Student: A tryptophan sits among tyrosines and a phenylalanine at this site on UPF0225 protein XC_4246, from Xanthomonas campestris pv. campestris. The binder is a nanobody, numbered sequentially along its chain.

Target: MSPSTPTDPCPCGRAAGYAQCCGQYHAGAAAPDAETLMRARYSAYVRRNVDYLLASWHPSTRPAELALDEGGRTTWLGLNVQRAIATGADTAEVVFLARYRIGGGSAVRMTEHSRFVREDGHWYYLDAR

Starting binder: QLQLVESGGGLVQAGGSMRLSCAASGSISSYAIGWHRQAPGKQRELVAAIYGGATSYDDSVKGRFTISRDNTKNTVYLQMNSLKVEDTAVYYCARSYEFPGSWNYWGQGTQVTVSS

The two are predicted to dock like this:
């Protein structure tokens, strides 16, 4: 039986359903590059997937525990990846803009410059510059 | 280890004003700082956030609360005006790790009690 057309678009903004996009990485596939990992991490924030966020965080910077949006107040409005920059064979950076709001408040834009490292074939989020 | 310490809470009559402070032991200039509150029996909820020069507010406090930052003192403030009984809660500040949805470094909180 062929899969039906997805009705659950991926939060990361790529033109695909969640299951065929970031969902595969949440299910265990290794992200092939830092941009894809960053998109998968954004989607994990949207879907409140704490386990993926912690697992994809580099151990040297990983928080011991992570409390996400306990009251459901944050609405994620979109992601725009601006640049993905190789900084070495196993290091990369991603510059992106995300939009969000609290409750019924006004949309706010944030820009972040995130660092990533690859170890043993897996990309990890390190920190923001 | 970054520490955030809230202060400035207390008892205030409805209609009154109060300013909360969140003092950081280290740099907060590149991160979102959020004020959260937890009323008895309720989940802790984000009510205001500041990231760089941008501020955001929940509708229940918009126009009454103002978040601001003094980077020279590593301190974030919450000015609360026109207080209502429903604003009664323990107020916490926290810093984001990556997105302003991944709050950590919670302080111990400061109680705000609004009496009618």

How are edits to the binder judged?

Tutor: Each candidate is compared with the running best. Structures and outcomes alike are computed, with a predicted interface score standing in for laboratory measurement.

Student: What comes of serine 56 to alanine with glycine 101 to phenylalanine?

Tutor: Ser56 in CDR2 rests against target Ile102 and Val108, while Gly101 in CDR3 grazes target Trp76 and a nearby loop. Predicted affinity is slightly higher, and both edits are kept. Ala56 adds target Tyr100, and Phe101 meets target Thr74, Trp76 and Tyr100. Extra nonpolar contact from either may help, as may a new salt bridge from binder Glu45 to target Arg73.

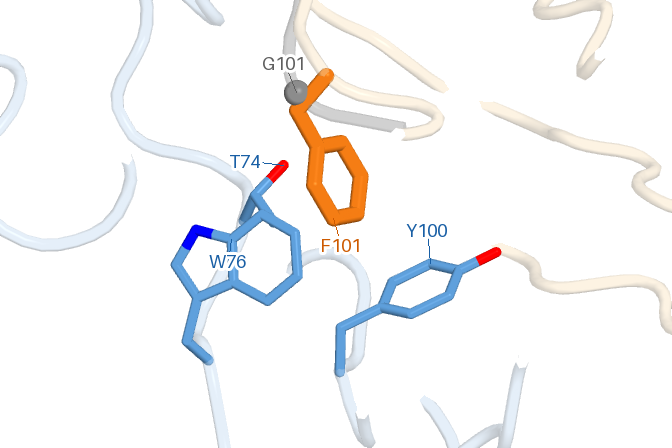
Glycine 101 to phenylalanine, old residue gray and new orange, with target Thr74, Trp76 and Tyr100 in blue. In every panel, a dashed line is a polar contact in that particular model; some don't hold up in repeat predictions, and the text doesn't count them.

Student: And alanine 54 to glycine with asparagine 104 to serine?

Tutor: Ala54 in CDR2 brushes target Val108 and Arg109, and Asn104 in CDR3 leans on target Pro63. This candidate is inferior by the score. Its placement is uncertain, so contacts cannot explain why.

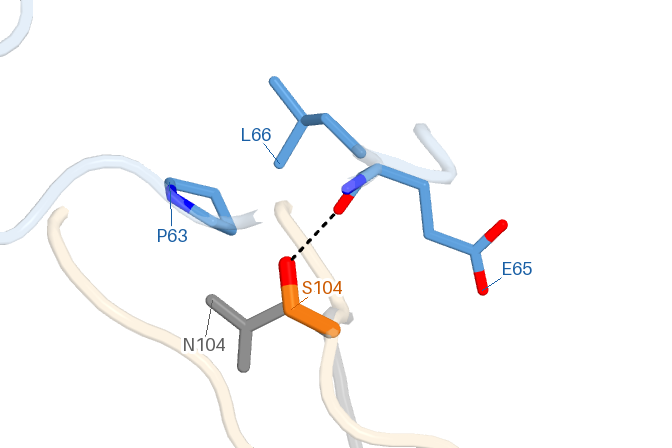
Asparagine 104 to serine, with target Pro63, Glu65 and Leu66.

Student: What about alanine 49 to tyrosine, phenylalanine 99 to serine and asparagine 104 to leucine?

Tutor: Ala49 skims target Tyr100 and Ile102, Asn104 meets target Pro63, and Phe99 nestles among target Tyr42, Tyr45, Trp76, Phe96 and Met110. Predicted affinity is far lower, with no reliable pose. Serine probably leaves that hydrophobic pocket unfilled, though the other edits may contribute.

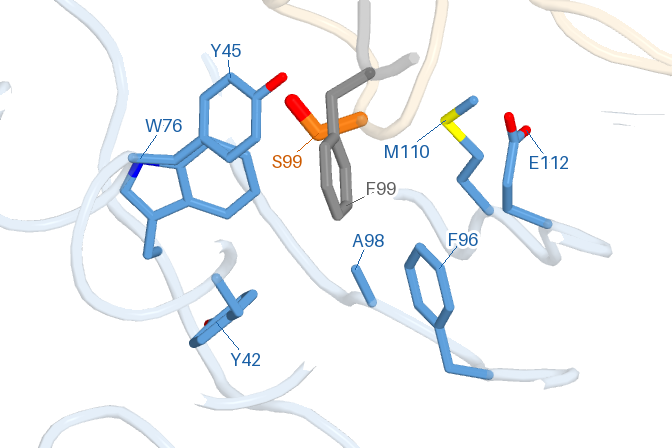
Phenylalanine 99 to serine, with target Tyr42, Tyr45, Trp76 and Phe96.

Student: Aspartate 58 to tyrosine, phenylalanine 101 to isoleucine and serine 102 to phenylalanine?

Tutor: Asp58 forms a salt bridge with target Arg73, Phe101 lies against target Trp76, and Ser102 hydrogen-bonds to target Tyr45. The result is far inferior by the score and cannot be placed confidently. Trading two polar partners for bulky rings is a plausible cause.

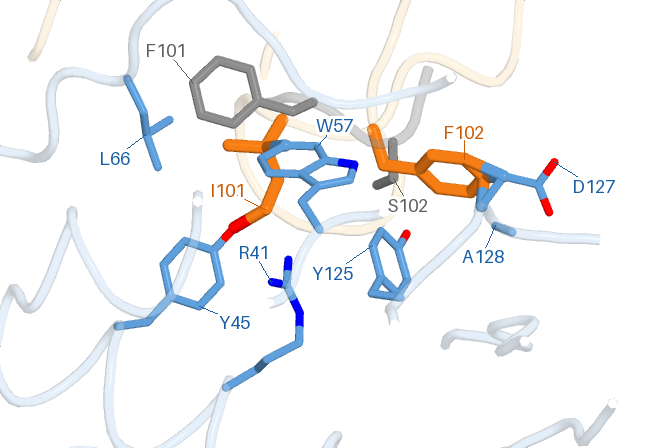
Phenylalanine 101 to isoleucine and serine 102 to phenylalanine, the old binder overlaid on the new pose, with target Tyr45, Trp57 and Tyr125.

Student: How do tyrosine 57 to methionine, glutamate 98 to serine and proline 100 to isoleucine fare?

Tutor: Tyr57 hardly reaches target Ile102, and Pro100 contacts target Tyr100 and Met110. Glu98 pairs with target Arg41 and hydrogen-bonds to target Tyr45. Predicted affinity is lower, and the pose is doubtful. Losing the charge that faces Arg41 may matter.

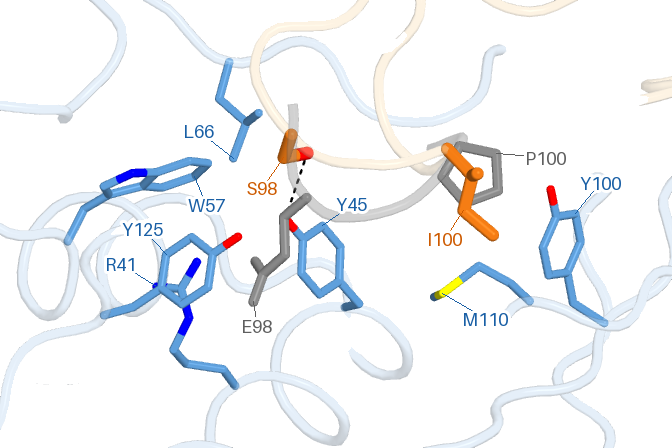
Glutamate 98 to serine and proline 100 to isoleucine, with target Arg41, Tyr45, Tyr100 and Met110.

Student: What of glycine 53 to serine with asparagine 104 to serine?

Tutor: Gly53 has no lasting contact, and Asn104 sits on target Pro63. By the score, the pair is inferior. Ser53 finds no steady partner either, and Ser104 only grazes target Glu65. Binder Tyr51 loses its hydrogen bond to target Glu112, but binder Arg44 gains a salt bridge with target Glu70, so the contacts give no clear explanation.

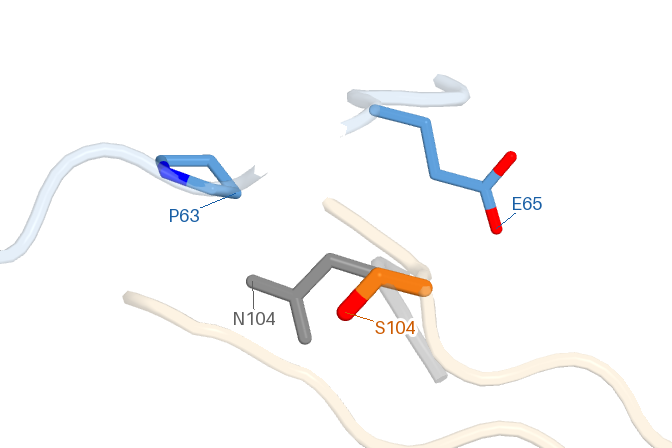
Asparagine 104 to serine, with target Pro63 and Glu65.

Student: And alanine 56 to lysine with tyrosine 57 to leucine?

Tutor: Ala56 fits against target Tyr100, Ile102 and Val108, while Tyr57 brushes target Ile102 and Gly105. Predicted affinity is much lower, and no dependable pose emerges. A long, charged lysine probably suits that nonpolar patch poorly.

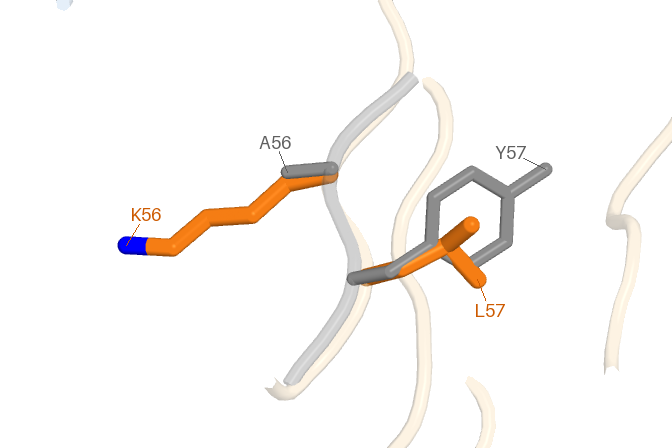
Alanine 56 to lysine and tyrosine 57 to leucine, the old binder overlaid on the new pose, with no target residue near enough to draw.

Student: What happens with tyrosine 51 to glycine and phenylalanine 101 to alanine?

Tutor: Tyr51 in CDR2 touches target Met110 and bonds to target Glu112; Phe101 covers target Thr74, Trp76 and Tyr100. The candidate is far inferior by the score, its position unresolved. Removing both rings at once may cost too much packing in this sequence.

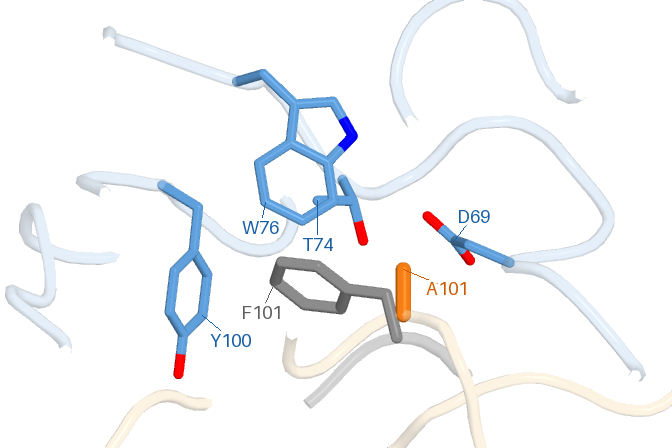
Phenylalanine 101 to alanine, with target Asp69, Thr74, Trp76 and Tyr100.

Student: Alanine 49 to phenylalanine with tyrosine 97 to serine?

Tutor: Ala49 lightly touches target Tyr100 and Ile102, and Tyr97 in CDR3 rests on target Trp57. Predicted affinity is lower. Without a trustworthy pose, crowding at 49 and lost aromatic contact at 97 both remain possible.

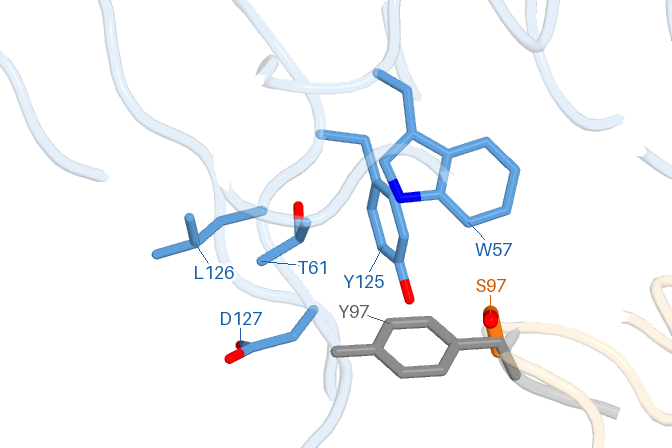
Tyrosine 97 to serine, with target Trp57, Thr61 and Tyr125.

Student: How about phenylalanine 101 to alanine with asparagine 104 to serine?

Tutor: Phe101 contacts target Thr74, Trp76 and Tyr100, and Asn104 contacts target Pro63. This pairing is superior by the score and becomes the running best. Ala101 still touches Trp76 and makes a backbone hydrogen bond with target Asp69, while Ser104 skims target Glu65. Perhaps the smaller residues let CDR3 settle against the target's loop. Both edits also appear in inferior candidates, so their company seems to matter.

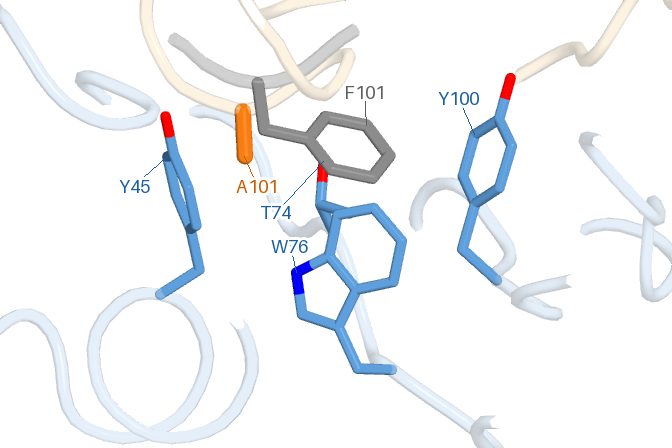
Phenylalanine 101 to alanine, with target Tyr45, Thr74, Trp76 and Tyr100.

Student: What about proline 100 to phenylalanine and tryptophan 103 to leucine?

Tutor: Pro100 sits against target Trp76, Tyr100 and Met110, and Trp103 shares a backbone hydrogen bond with target Ala67. Predicted affinity is far lower, with no settled pose. Phenylalanine may be too large here, or the tryptophan may support the shape of CDR3.

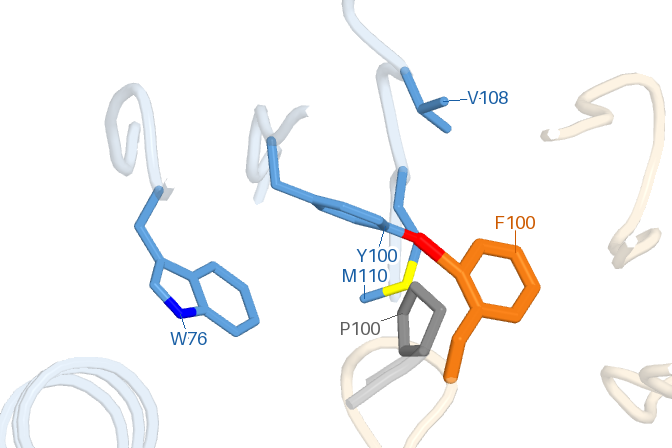
Proline 100 to phenylalanine, with target Trp76, Tyr100 and Met110.

Student: And tyrosine 51 to aspartate with glutamate 98 to phenylalanine?

Tutor: Tyr51 bonds to target Glu112, and Glu98 to target Arg41 and Tyr45. By the score this is far inferior, and the pose is unreliable. Aspartate could repel Glu112, and phenylalanine cannot form the salt bridge.

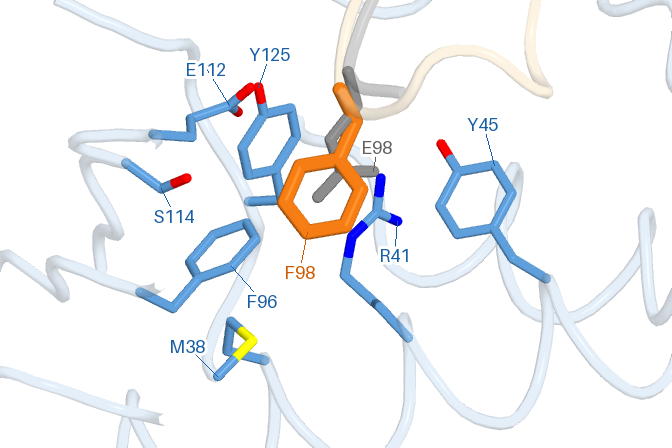
Glutamate 98 to phenylalanine, with target Arg41, Tyr45 and Tyr125.

Student: What follows from tyrosine 51 to arginine, glutamate 98 to aspartate and phenylalanine 99 to isoleucine?

Tutor: Tyr51 and Glu98 have those same partners, and Phe99 fills the aromatic pocket. Predicted affinity is about unchanged, so the running best stays. Arg51 forms a salt bridge with target Glu112, Asp98 keeps target Arg41 and Tyr45, and Ile99 occupies the pocket without reaching target Tyr42. Preserving an acid beside a hydrophobic residue may be what makes this tolerable.

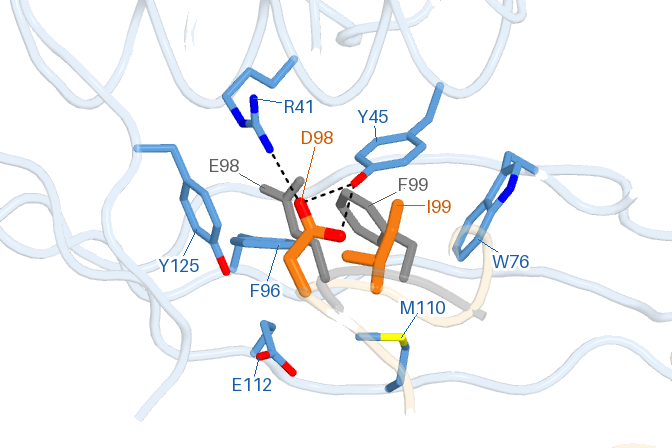
Glutamate 98 to aspartate and phenylalanine 99 to isoleucine, with target Arg41, Tyr45, Trp76 and Phe96.

Student: Tyrosine 51 to tryptophan with glutamate 98 to tryptophan?

Tutor: Tyr51 meets target Met110 and Glu112, and Glu98 meets target Arg41, Tyr45 and Tyr125. The candidate is far inferior by the score and lacks a convincing pose. Losing the acid is again a suspect, alongside the added bulk.

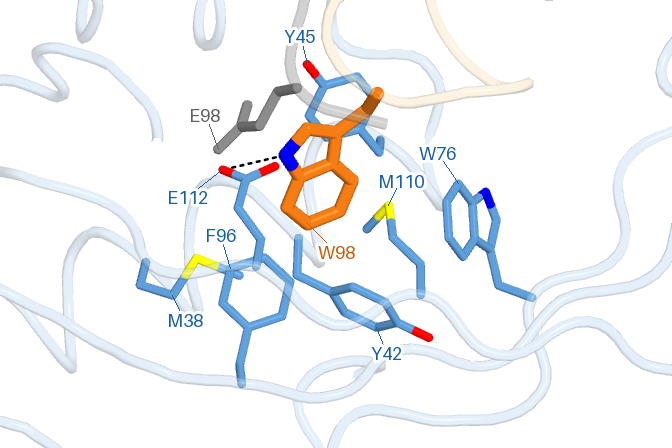
Glutamate 98 to tryptophan, with target Tyr42, Tyr45, Trp76 and Phe96.

Student: How do alanine 54 to glycine and tryptophan 103 to tyrosine fare?

Tutor: Ala54 grazes target Val108 and Arg109, and the Trp103 backbone bonds to target Ala67. Predicted affinity is much lower, and placement is uncertain. Tyrosine could make the same backbone bond, so these contacts do not explain the drop.

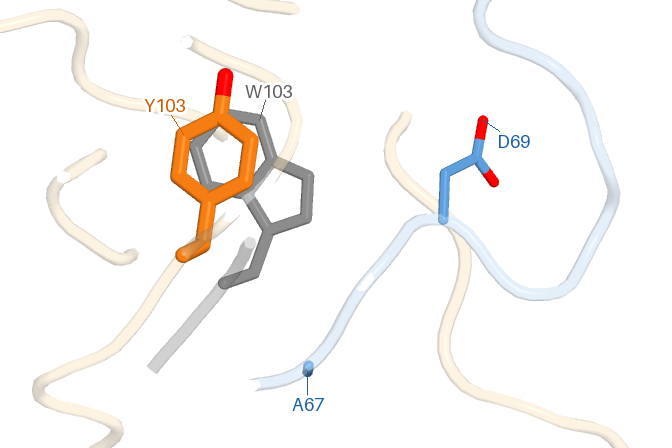
Tryptophan 103 to tyrosine, with target Ala67 and Asp69.

Student: What of proline 100 to valine with alanine 101 to isoleucine?

Tutor: Both old residues touch target Trp76, with backbone bonds from Pro100 to target Thr74 and from Ala101 to target Asp69. The pair is far inferior by the score, with no clear pose. Isoleucine branches close to the backbone and may fit badly at 101, though neither edit is isolated.

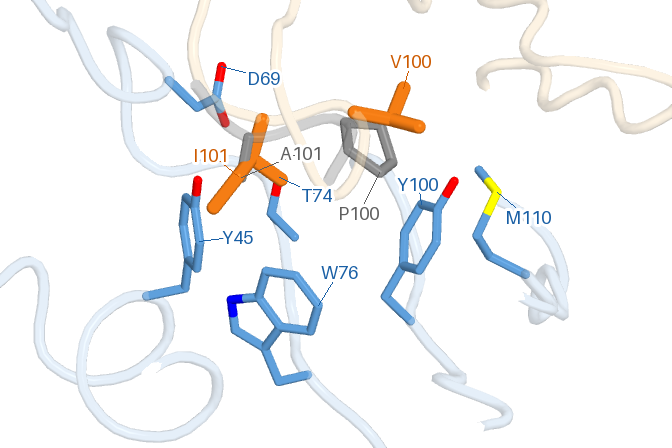
Alanine 101 to isoleucine and proline 100 to valine, with target Asp69, Thr74 and Trp76.

Student: And serine 30 to asparagine, tyrosine 51 to glycine and proline 100 to valine?

Tutor: Ser30 in CDR1 brushes target Ala128 and Arg129. Tyr51 bonds to target Glu112, Pro100 to target Thr74, and both touch target Met110. Predicted affinity is higher, and all three edits carry forward. Asn30 rests on Arg129, Val100 contacts target Tyr100 and Met110, and Gly51 scarcely reaches Met110. The old bonds go, but the backbones of binder Gly52 and Phe99 now bond to target Thr111 and Glu112, respectively. Removing the ring may let CDR2 approach that strand, though Gly51 and Val100 each appear in a far inferior candidate, so any benefit seems to depend on context.

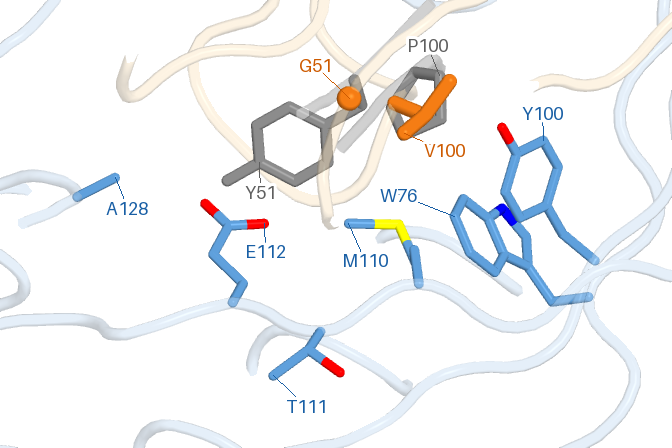
Proline 100 to valine and tyrosine 51 to glycine, with target Tyr100, Met110, Thr111 and Glu112.

Student: What about alanine 101 to serine with serine 102 to alanine?

Tutor: Ala101 now touches target Tyr45 and Trp76; Ser102 hydrogen-bonds to that tyrosine and touches target Leu66. The candidate is slightly superior by the score and becomes the running best. Ser101 hydrogen-bonds to Trp76 and, backbone to backbone, to target Asp69. Ala102 stays against Tyr45 without the hydrogen bond, a loss the new bonds may just outweigh.

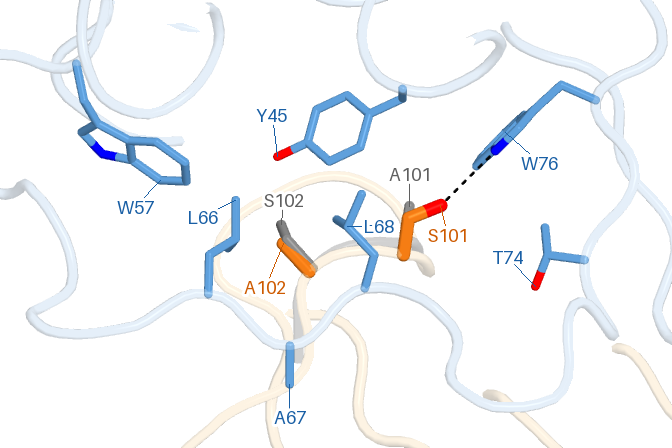
Alanine 101 to serine and serine 102 to alanine, with target Tyr45, Leu66 and Trp76.

Student: Which design is best overall?

Tutor: That one, which differs from the start by Asn30, Gly51, Ala56, Val100, Ser101, Ala102 and Ser104. Its predicted affinity is far higher than the starting binder's, although the modelled interface is only moderately confident.

Final binder: QLQLVESGGGLVQAGGSMRLSCAASGSISNYAIGWHRQAPGKQRELVAAIGGGATAYDDSVKGRFTISRDNTKNTVYLQMNSLKVEDTAVYYCARSYEFVSAWSYWGQGTQVTVSS

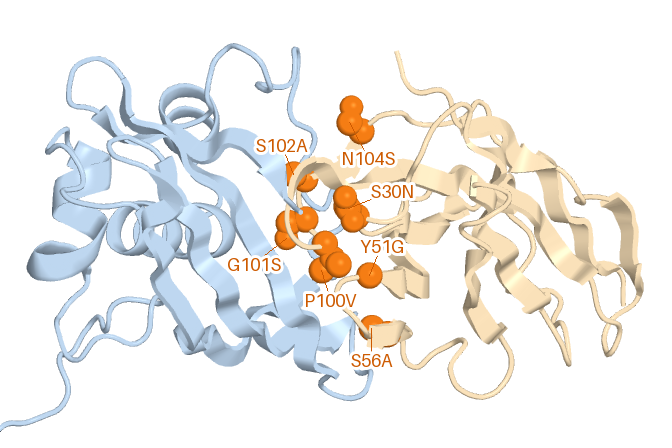
The final complex, target pale blue and binder pale orange, with side chains that differ from the start as orange spheres.

Student: So what does this target want from a binder?

Tutor: The predictions favor a CDR3 with an acid at 98 for target Arg41 and Tyr45, and a hydrophobic residue at 99 for the pocket around target Trp76 and Phe96. They favor a compact nonpolar residue at 100 and small ones at 101 and 102, with binder Tyr97 and Trp103 retained.

In CDR2, the favored design has glycine at 51 beside a target strand and alanine at 56 on the nonpolar patch. Binder Asp58 and Glu45 pair with target Arg73, and binder Arg44 with target Glu70.

The predictions disfavor candidates that lose the acid at 98, or put serine at 99, lysine at 56, isoleucine at 101, or aromatic rings at 49, 100 or 102. Every candidate combines edits, so each preference is an inference.